# Side-chain replacements in a nanobody designed against Klebsiella ribokinase

The target is ribokinase from Klebsiella, possibly just one domain of it: MRVYVTGNITVDETWSIPDIPKKGASIHGVKVSQDIGGKGANQAIILSRCGIETRLIAATGNDSNGAWIRQQIKNEPLTLLPDGHFNQHSDTSIILNSADGDNAIITNYGGGRYIQPG

The starting nanobody, numbered sequentially along its chain: QVQLVESGGGSVQAGGSLRLSCVASGDINDDIIFGWFRQAPGKEREGVAALIYENGKGYYADSVKGRFTVSLDNAKNTVYLQMNSLKPEDTALYYCAASQLYTVGTRSGLGFDYWGQGTQVTVSA

The predicted pose of the binder on its target:
């Protein structure tokens, strides 16, 4: 039996920073990782790694992030659908981790979505 | 961290039923996924069932579909595996496991990171 999971799939960039920057600040940070994100994508990956035959229904963009996502999924026992990409950028998140354990997340939704100001 | 303690294993004749319990404690978030795994002598460990904590939805390997049911008691943080119509081929050491998804994730961190010690299930012909 095949399991279908629908959800977003993102490229999550994680940055280490000393503090969450104040308005107008310029700070130094270090990119520490790049991973597949999105709750549905993560659930599908975990189910597939448990030996459950899993298909993920998620959109990927026509950009380098989309190509990276599709290549990463090939390394999982998981099928990504639809086969191909959309003519939009992929979903991305920038995750800022401060030295004191706080975080902030900036999300850029593809498919015509856009982060609303505060 | 997450701690898992299984119970409910034992011996039963073919066609019988057993219910395994897995009590979870520690820092449990809503994104946790529970899994049941089993390992028979001389075989690789295999996944049996999984449960998504957020919505209580269960998923099953083909070998147990229709016979096993996974469920959650949120109040007790306890995951159950109800095993019906047991066969000698179900004989194995059964493990409860958990994967705690993180908001800030890495692919290298995705997997079942927390494991119980296992409970033996023996099904005689």
């Amino acid at each position: 039996m095949r399991v279908y999971v629908t959800g977003n799939i993102t490229v999550d960039e994680t940055w280490s920073i000393p503090d969450i920057p104040k308005k107008g600040a310029s700070i130094h940070g270090v990119k520490v990782s790049q991973d597949i994100g999105g709750k549905g994508a993560n659930q599908a990956i975990i189910l597939s790694r448990c030996g459950i035959e899993t298909r993920l229904i998620a959109a990927t963009g026509n950009d380098s992030n989309g190509a990276w996502i599709r290549q990463q999924i090939k390394n999982e026992p998981l099928t990504l659908l639809p086969d191909g990409h959309f003519n939009q950028h992929s979903d991305t998140s920038i995750i800022l981790n401060s030295a004191d354990g706080d975080n902030a997340i900036i999300t850029n939704y593809g498919g015509g979505r856009y982060i609303q100001p505060g | 961290q997450v701690q898992l303690v299984e119970s409910g294993g034992g011996s039963v004749q073919a066609g019988g039923s057993l219910r395994l319990s897995c009590v979870a404690s520690g820092d449990i978030n809503d994104d946790i996924i529970f899994g049941w795994f089993r390992q028979a002598p001389g075989k690789e460990r295999e996944g049996v069932a999984a449960l998504i904590y957020e919505n209580g939805k269960g998923y099953y390997a083909d070998s147990v579909k229709g016979r096993f049911t996974v469920s959650l008691d949120n109040a007790k943080n306890t995951v159950y595996l109800q095993m019906n119509s047991l066969k000698p081929e179900d004989t194995a050491l059964y493990y409860c496991a958990a994967s705690q998804l993180y908001t800030v994730g890495t692919r290298s961190g995705l997997g079942f990171d927390y494991w119980g010690q296992g409970t033996q299930v023996t099904v005689s012909a």

All structures and binding effects here are computed, and would need experiments to confirm them.

## V104->T

Judged against the starting design, the predicted effect of V104->T in CDR3 is an improvement in binding. Neither valine nor threonine keeps steady contact with the target, but the pose shifts. The binder's R107 gains a salt bridge with target D12 and is no longer close to the like charge of target R49, which may explain the benefit. This candidate becomes the working design.

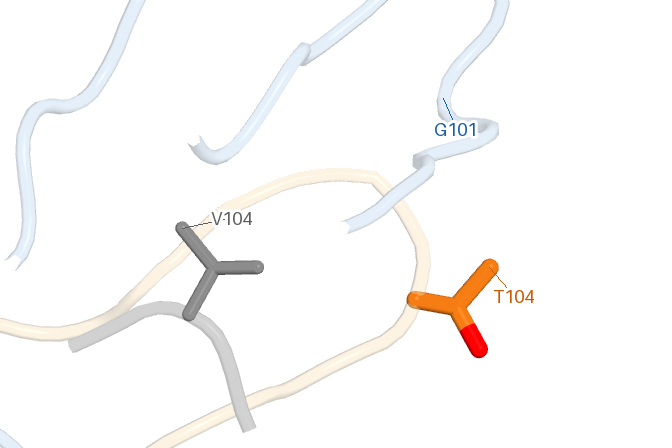
V104->T near target G101, with the old binder laid onto the new pose, the old side chain gray, the new one orange and target residues blue. Dashes in these pictures mark polar contacts in a single prediction; some don't hold up in repeat predictions, and the text doesn't count them.

## F112->V

With F112->V in CDR3, the modelled interaction loses a great deal of strength against the working design. The phenylalanine rests against the target's helical I46 and C50, while the smaller valine holds neither. The pose shifts, and although binder L101 picks up target Q43, the R107 salt bridge to target D12 breaks. The rearrangement may contribute to the loss. F112 stays.

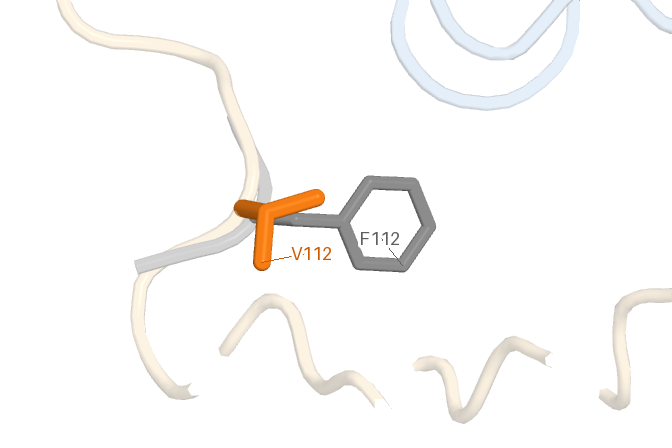
F112->V, with the old binder laid onto the new pose and no target residue close enough to draw.

## A50->W

In the presence of A50->W in CDR2, predicted binding is greatly diminished. Alanine only grazes target L47, C50 and I52, whereas tryptophan presses against all three. Yet the pose moves, and binder R107 loses its salt bridge to target D12. The large ring probably makes room for itself at the expense of the wider fit, so alanine is kept.

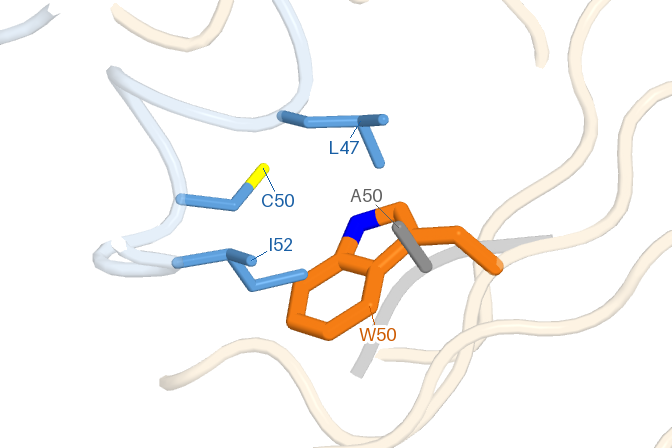
A50->W beside target L47, C50 and I52.

## Y102->Q

Predicted binding after Y102->Q in CDR3 is essentially unchanged. Tyrosine hydrogen-bonds to target D12, while glutamine finds no lasting partner, and binder R107 loses its salt bridge to D12 too. The contacts don't explain why this costs so little, but it suggests that losing the bridge cannot alone account for the earlier drops. The working design keeps Y102.

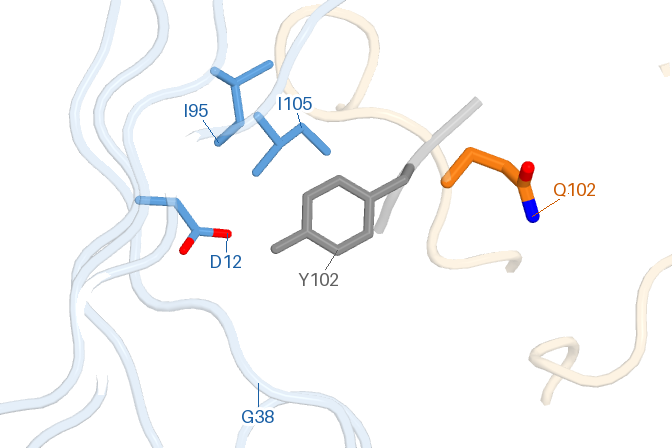
Y102->Q with target D12, G38, I95 and I105.

## F112->S

Here's the deal with F112->S: it is predicted to bind the target better. Like valine, serine gives up the phenylalanine's contacts with target I46 and C50. Elsewhere, binder F37 now meets target R49 and binder L101 meets I46, while binder I52 leaves target Q43 and binder L110 loses its backbone hydrogen bond to R49.

The ring is evidently dispensable. A small polar residue may let its neighbors settle in a way that branched, greasy valine does not, though the contacts leave that open. S112 joins T104 in the working design.

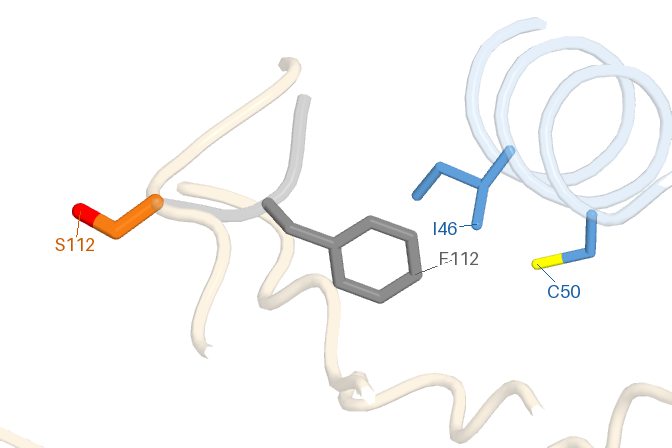
F112->S beside target I46 and C50.

## G109->S

Between the working design and its G109->S variant, neither is the better predicted binder. Glycine and serine at this CDR3 position both just brush target I36 and N42. There seems to be room for a small side chain, but the hydroxyl gains no partner. Glycine stays.

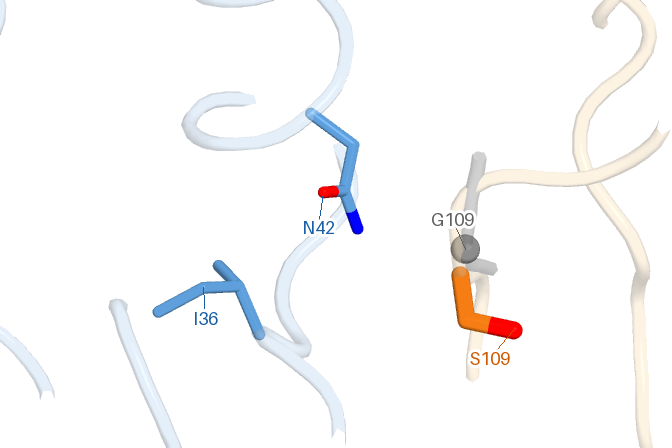
G109->S near target I36 and N42.

## I33->M

The computed effect of I33->M in CDR1 is a large reduction in binding. Isoleucine sits against Q43 and I46 on the target's helix. Methionine keeps both and reaches L47 as well, but binder F37 loses touch with target R49. A compact, branched side chain may seat this helix better than a long, flexible one. I33 is retained.

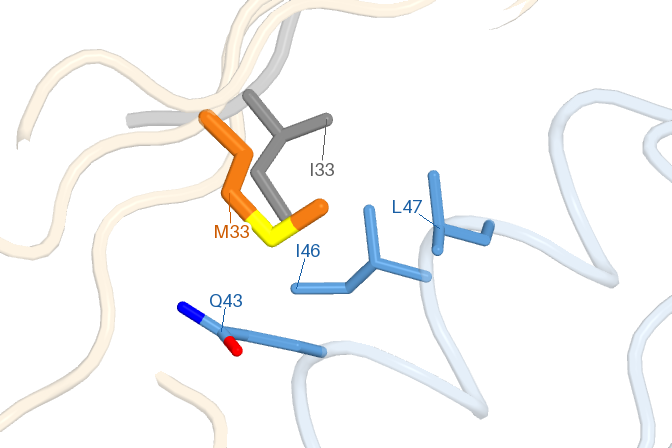
I33->M against target Q43, I46 and L47.

## Y59->W

The interaction made by the Y59->W variant is predicted to be far weaker than the working design's. This CDR2 tyrosine lies against a hydrophobic patch formed by target V3, L47 and I52. With tryptophan, no reliable bound arrangement emerges, so its contacts are unknown. The double ring may simply be too big, and the replacement is dropped.

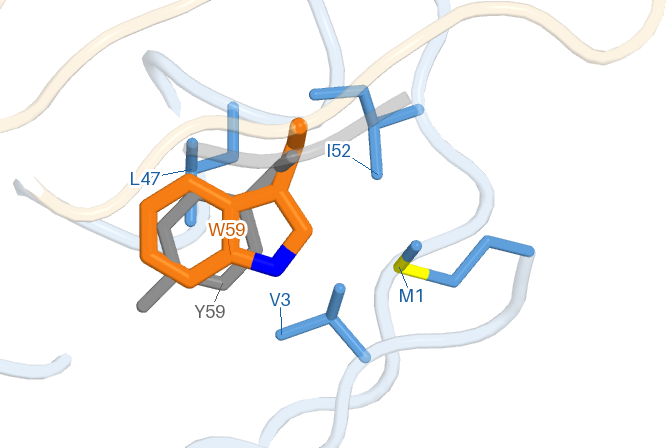
Y59->W with target M1, V3, L47 and I52.

## G109->T

With G109->T in place, modelled binding appears unaffected. Where glycine skims target I36 and N42, threonine makes contact with target D12. As with serine, this part of CDR3 seems to accept a side chain without profiting from it. The working design is unchanged.

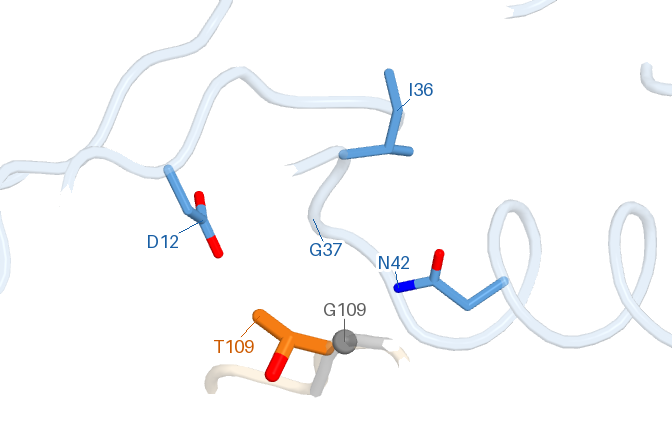
G109->T among target D12, I36, G37 and N42.

## G35->D

After G35->D in CDR1, predicted binding is sharply reduced. Glycine lies just within reach of target C50, and the aspartate candidate has no trustworthy pose. A plausible reason is that it forces both bulk and charge into a tight, largely nonpolar space, where a carboxylate would shed water without finding a partner. G35 remains.

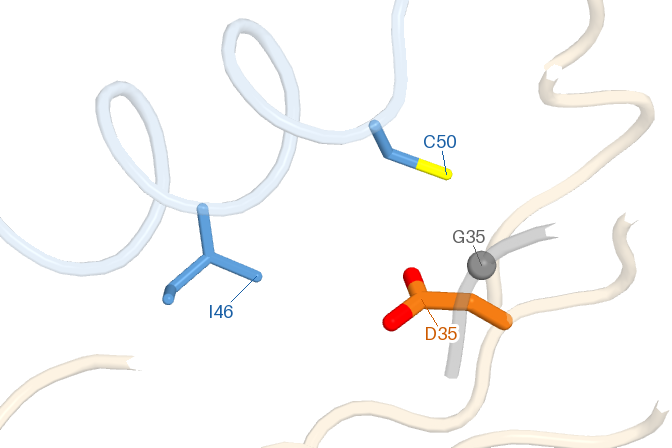
G35->D near target I46 and C50.

## R107->M

The R107->M candidate is expected to bind much worse than the working design. This CDR3 arginine hydrogen-bonds to target T10, forms a salt bridge with D12 and lies against I95 and I105. Methionine manages only a glancing contact with target D35. It is long but lacks the charged, hydrogen-bonding tip, which may be what holds the side chain in this site. Arginine is kept.

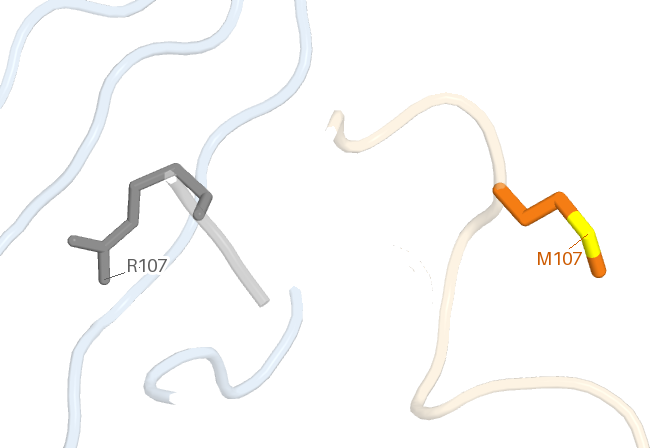
R107->M, with the old binder laid onto the new pose and no target residue near enough to show.

## D31->N

Of the working design and the D31->N variant, neither comes out ahead in predicted binding. The CDR1 aspartate forms a salt bridge with target K39, and the similarly shaped asparagine makes a hydrogen bond to the same lysine. A neutral polar partner appears to be enough here. With nothing gained, D31 stays.

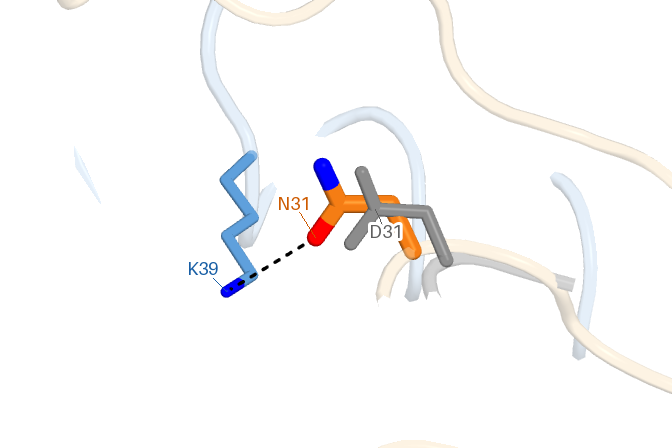
D31->N beside target K39.

## R107->L

Judged against the working design, R107->L brings a large reduction in predicted binding. Leucine keeps none of the arginine's contacts with target T10, D12, I95 and I105, and binder L110 also loses its hold on target I46. Together with methionine, this suggests that a hydrophobic side chain is not enough, despite the two isoleucines on offer. The candidate is set aside.

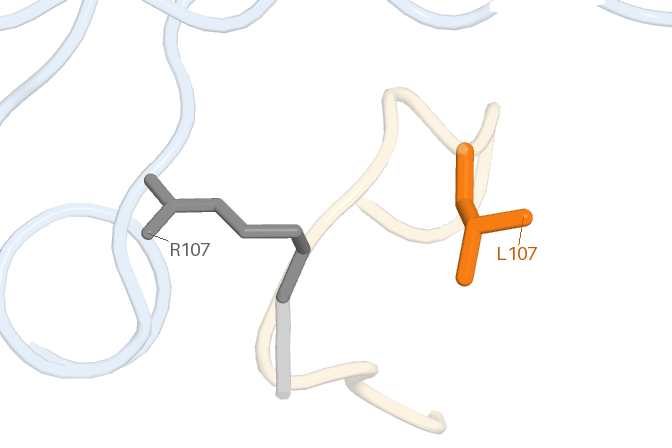
R107->L, with the old binder laid onto the new pose and no target residue within drawing range.

## A50->R

With A50->R, the computed interaction loses much of its strength. In the current working design, this CDR2 alanine nestles against target C50, while arginine yields no dependable pose. Tryptophan and arginine differ in chemistry but are both large, so lack of space is the simplest reading of the two results. A50 stays.

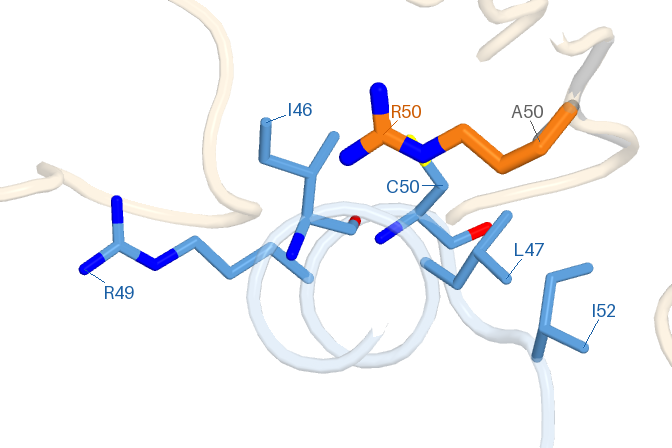
A50->R laid onto the earlier design's pose, with target I46, L47, R49, C50 and I52.

## R107->K

In the presence of R107->K, predicted binding holds about steady. Lysine gives up the arginine's links to target T10, D12 and I95, but still lies against I105, and both touches and hydrogen-bonds to target S93. Set beside methionine and leucine, this points to a need for a long side chain with a positive, hydrogen-bonding end, whose exact partner can vary. The working design retains arginine.

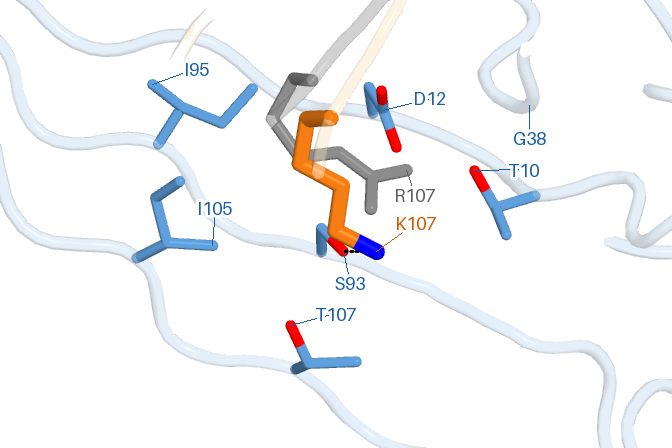
R107->K with target T10, D12, G38, S93, I95, I105 and T107.

## Y59->S

Modelled binding after Y59->S is greatly reduced. Tyrosine spans target V3, L47 and I52, but serine reaches only I52, probably leaving much of that greasy patch uncovered. Since tryptophan also fares badly, this CDR2 position seems to need a close match in size. Tyrosine stays.

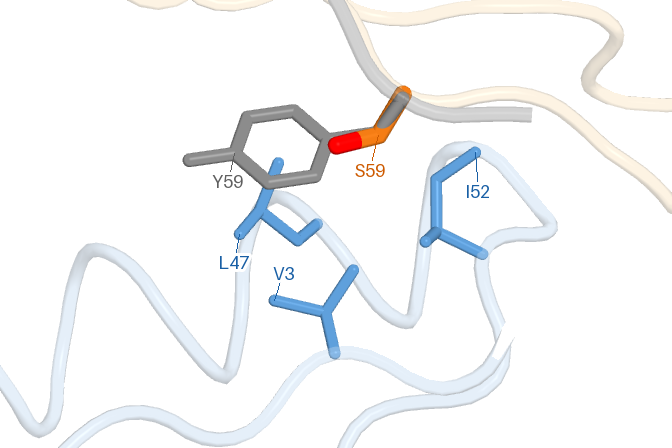
Y59->S facing target V3, L47 and I52.

## L101->V

The L101->V candidate is predicted to bind better than the working design. Leucine touches target N42 and I46, and the shorter valine keeps only N42. The gains come further along CDR3: binder G105 makes a backbone hydrogen bond to target N103, binder T106 rests against that same asparagine, and binder S108 hydrogen-bonds to target D12. Trimming the side chain may let the loop settle against the target's strands. V101 is carried forward.

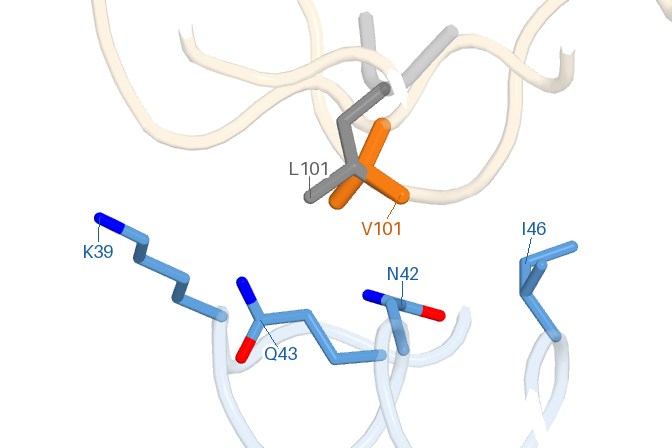
L101->V beside target K39, N42, Q43 and I46.

## G109->K

Between the working design and the G109->K variant, the predictions favor neither. Glycine lightly touches target D35, I36 and N42, whereas lysine hydrogen-bonds to target S33. Binder V101 gains target Q43, and binder Y102 touches and hydrogen-bonds to target D12. In exchange, binder S108 lets go of D12 and binder T106 no longer rests against target N103. The trades appear to cancel, and glycine stays.

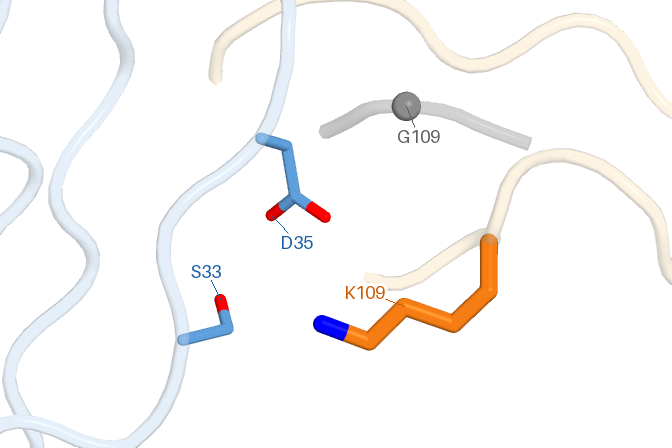
G109->K near target S33 and D35, with the old binder laid onto the new pose.

## The final design

The best design overall carries V104->T, F112->S and L101->V. It is predicted to bind far better than the starting nanobody, and its interface is modelled with confidence.

Its sequence: QVQLVESGGGSVQAGGSLRLSCVASGDINDDIIFGWFRQAPGKEREGVAALIYENGKGYYADSVKGRFTVSLDNAKNTVYLQMNSLKPEDTALYYCAASQVYTTGTRSGLGSDYWGQGTQVTVSA

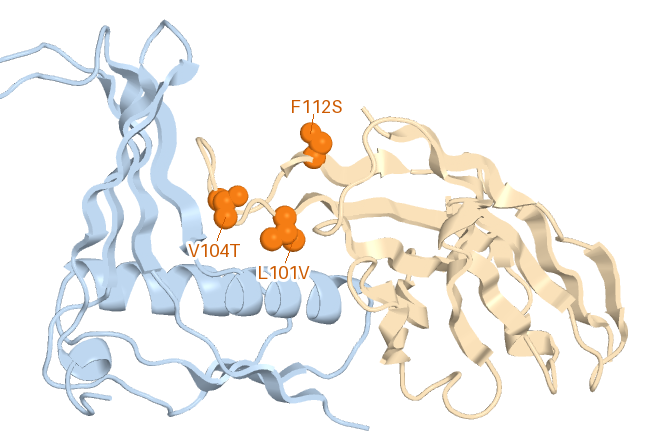
The final complex, with the target pale blue, the binder pale orange and the side chains that differ from the start as orange spheres.

## What this target wants from a binder

The predictions favor a close fit along the target's helical stretch from K39 to C50. Binder I33, S99, V101 and L110 between them cover target N42, Q43 and I46, while binder F37, A50 and the V48 backbone meet target C50. Binder E54 pairs with target K39, and binder Y59 covers the V3, L47 and I52 patch. Among the side chains tried, the preferences are compact isoleucine at binder position 33, glycine at 35, alanine at 50 and tyrosine at 59.

In CDR3, the predictions favor valine at 101, threonine at 104 and serine at 112. Each seems to help indirectly, and the final loop hydrogen-bonds to target D12, N97 and N103 through binder S108, T106 and G105, respectively. Position 107 does best with arginine or lysine, although that was tested before L101->V, and R107 is not among the final design's contacts. Positions 31, 102 and 109 tolerate the polar replacements tried.

The changes to avoid, by these predictions, are bulk at 50, aspartate at 35, methionine at 33, a much larger or smaller residue at 59, a purely hydrophobic one at 107 and valine at 112. Extra contact at one position is no guarantee of better predicted binding, so judge each replacement by how the whole interface settles around it.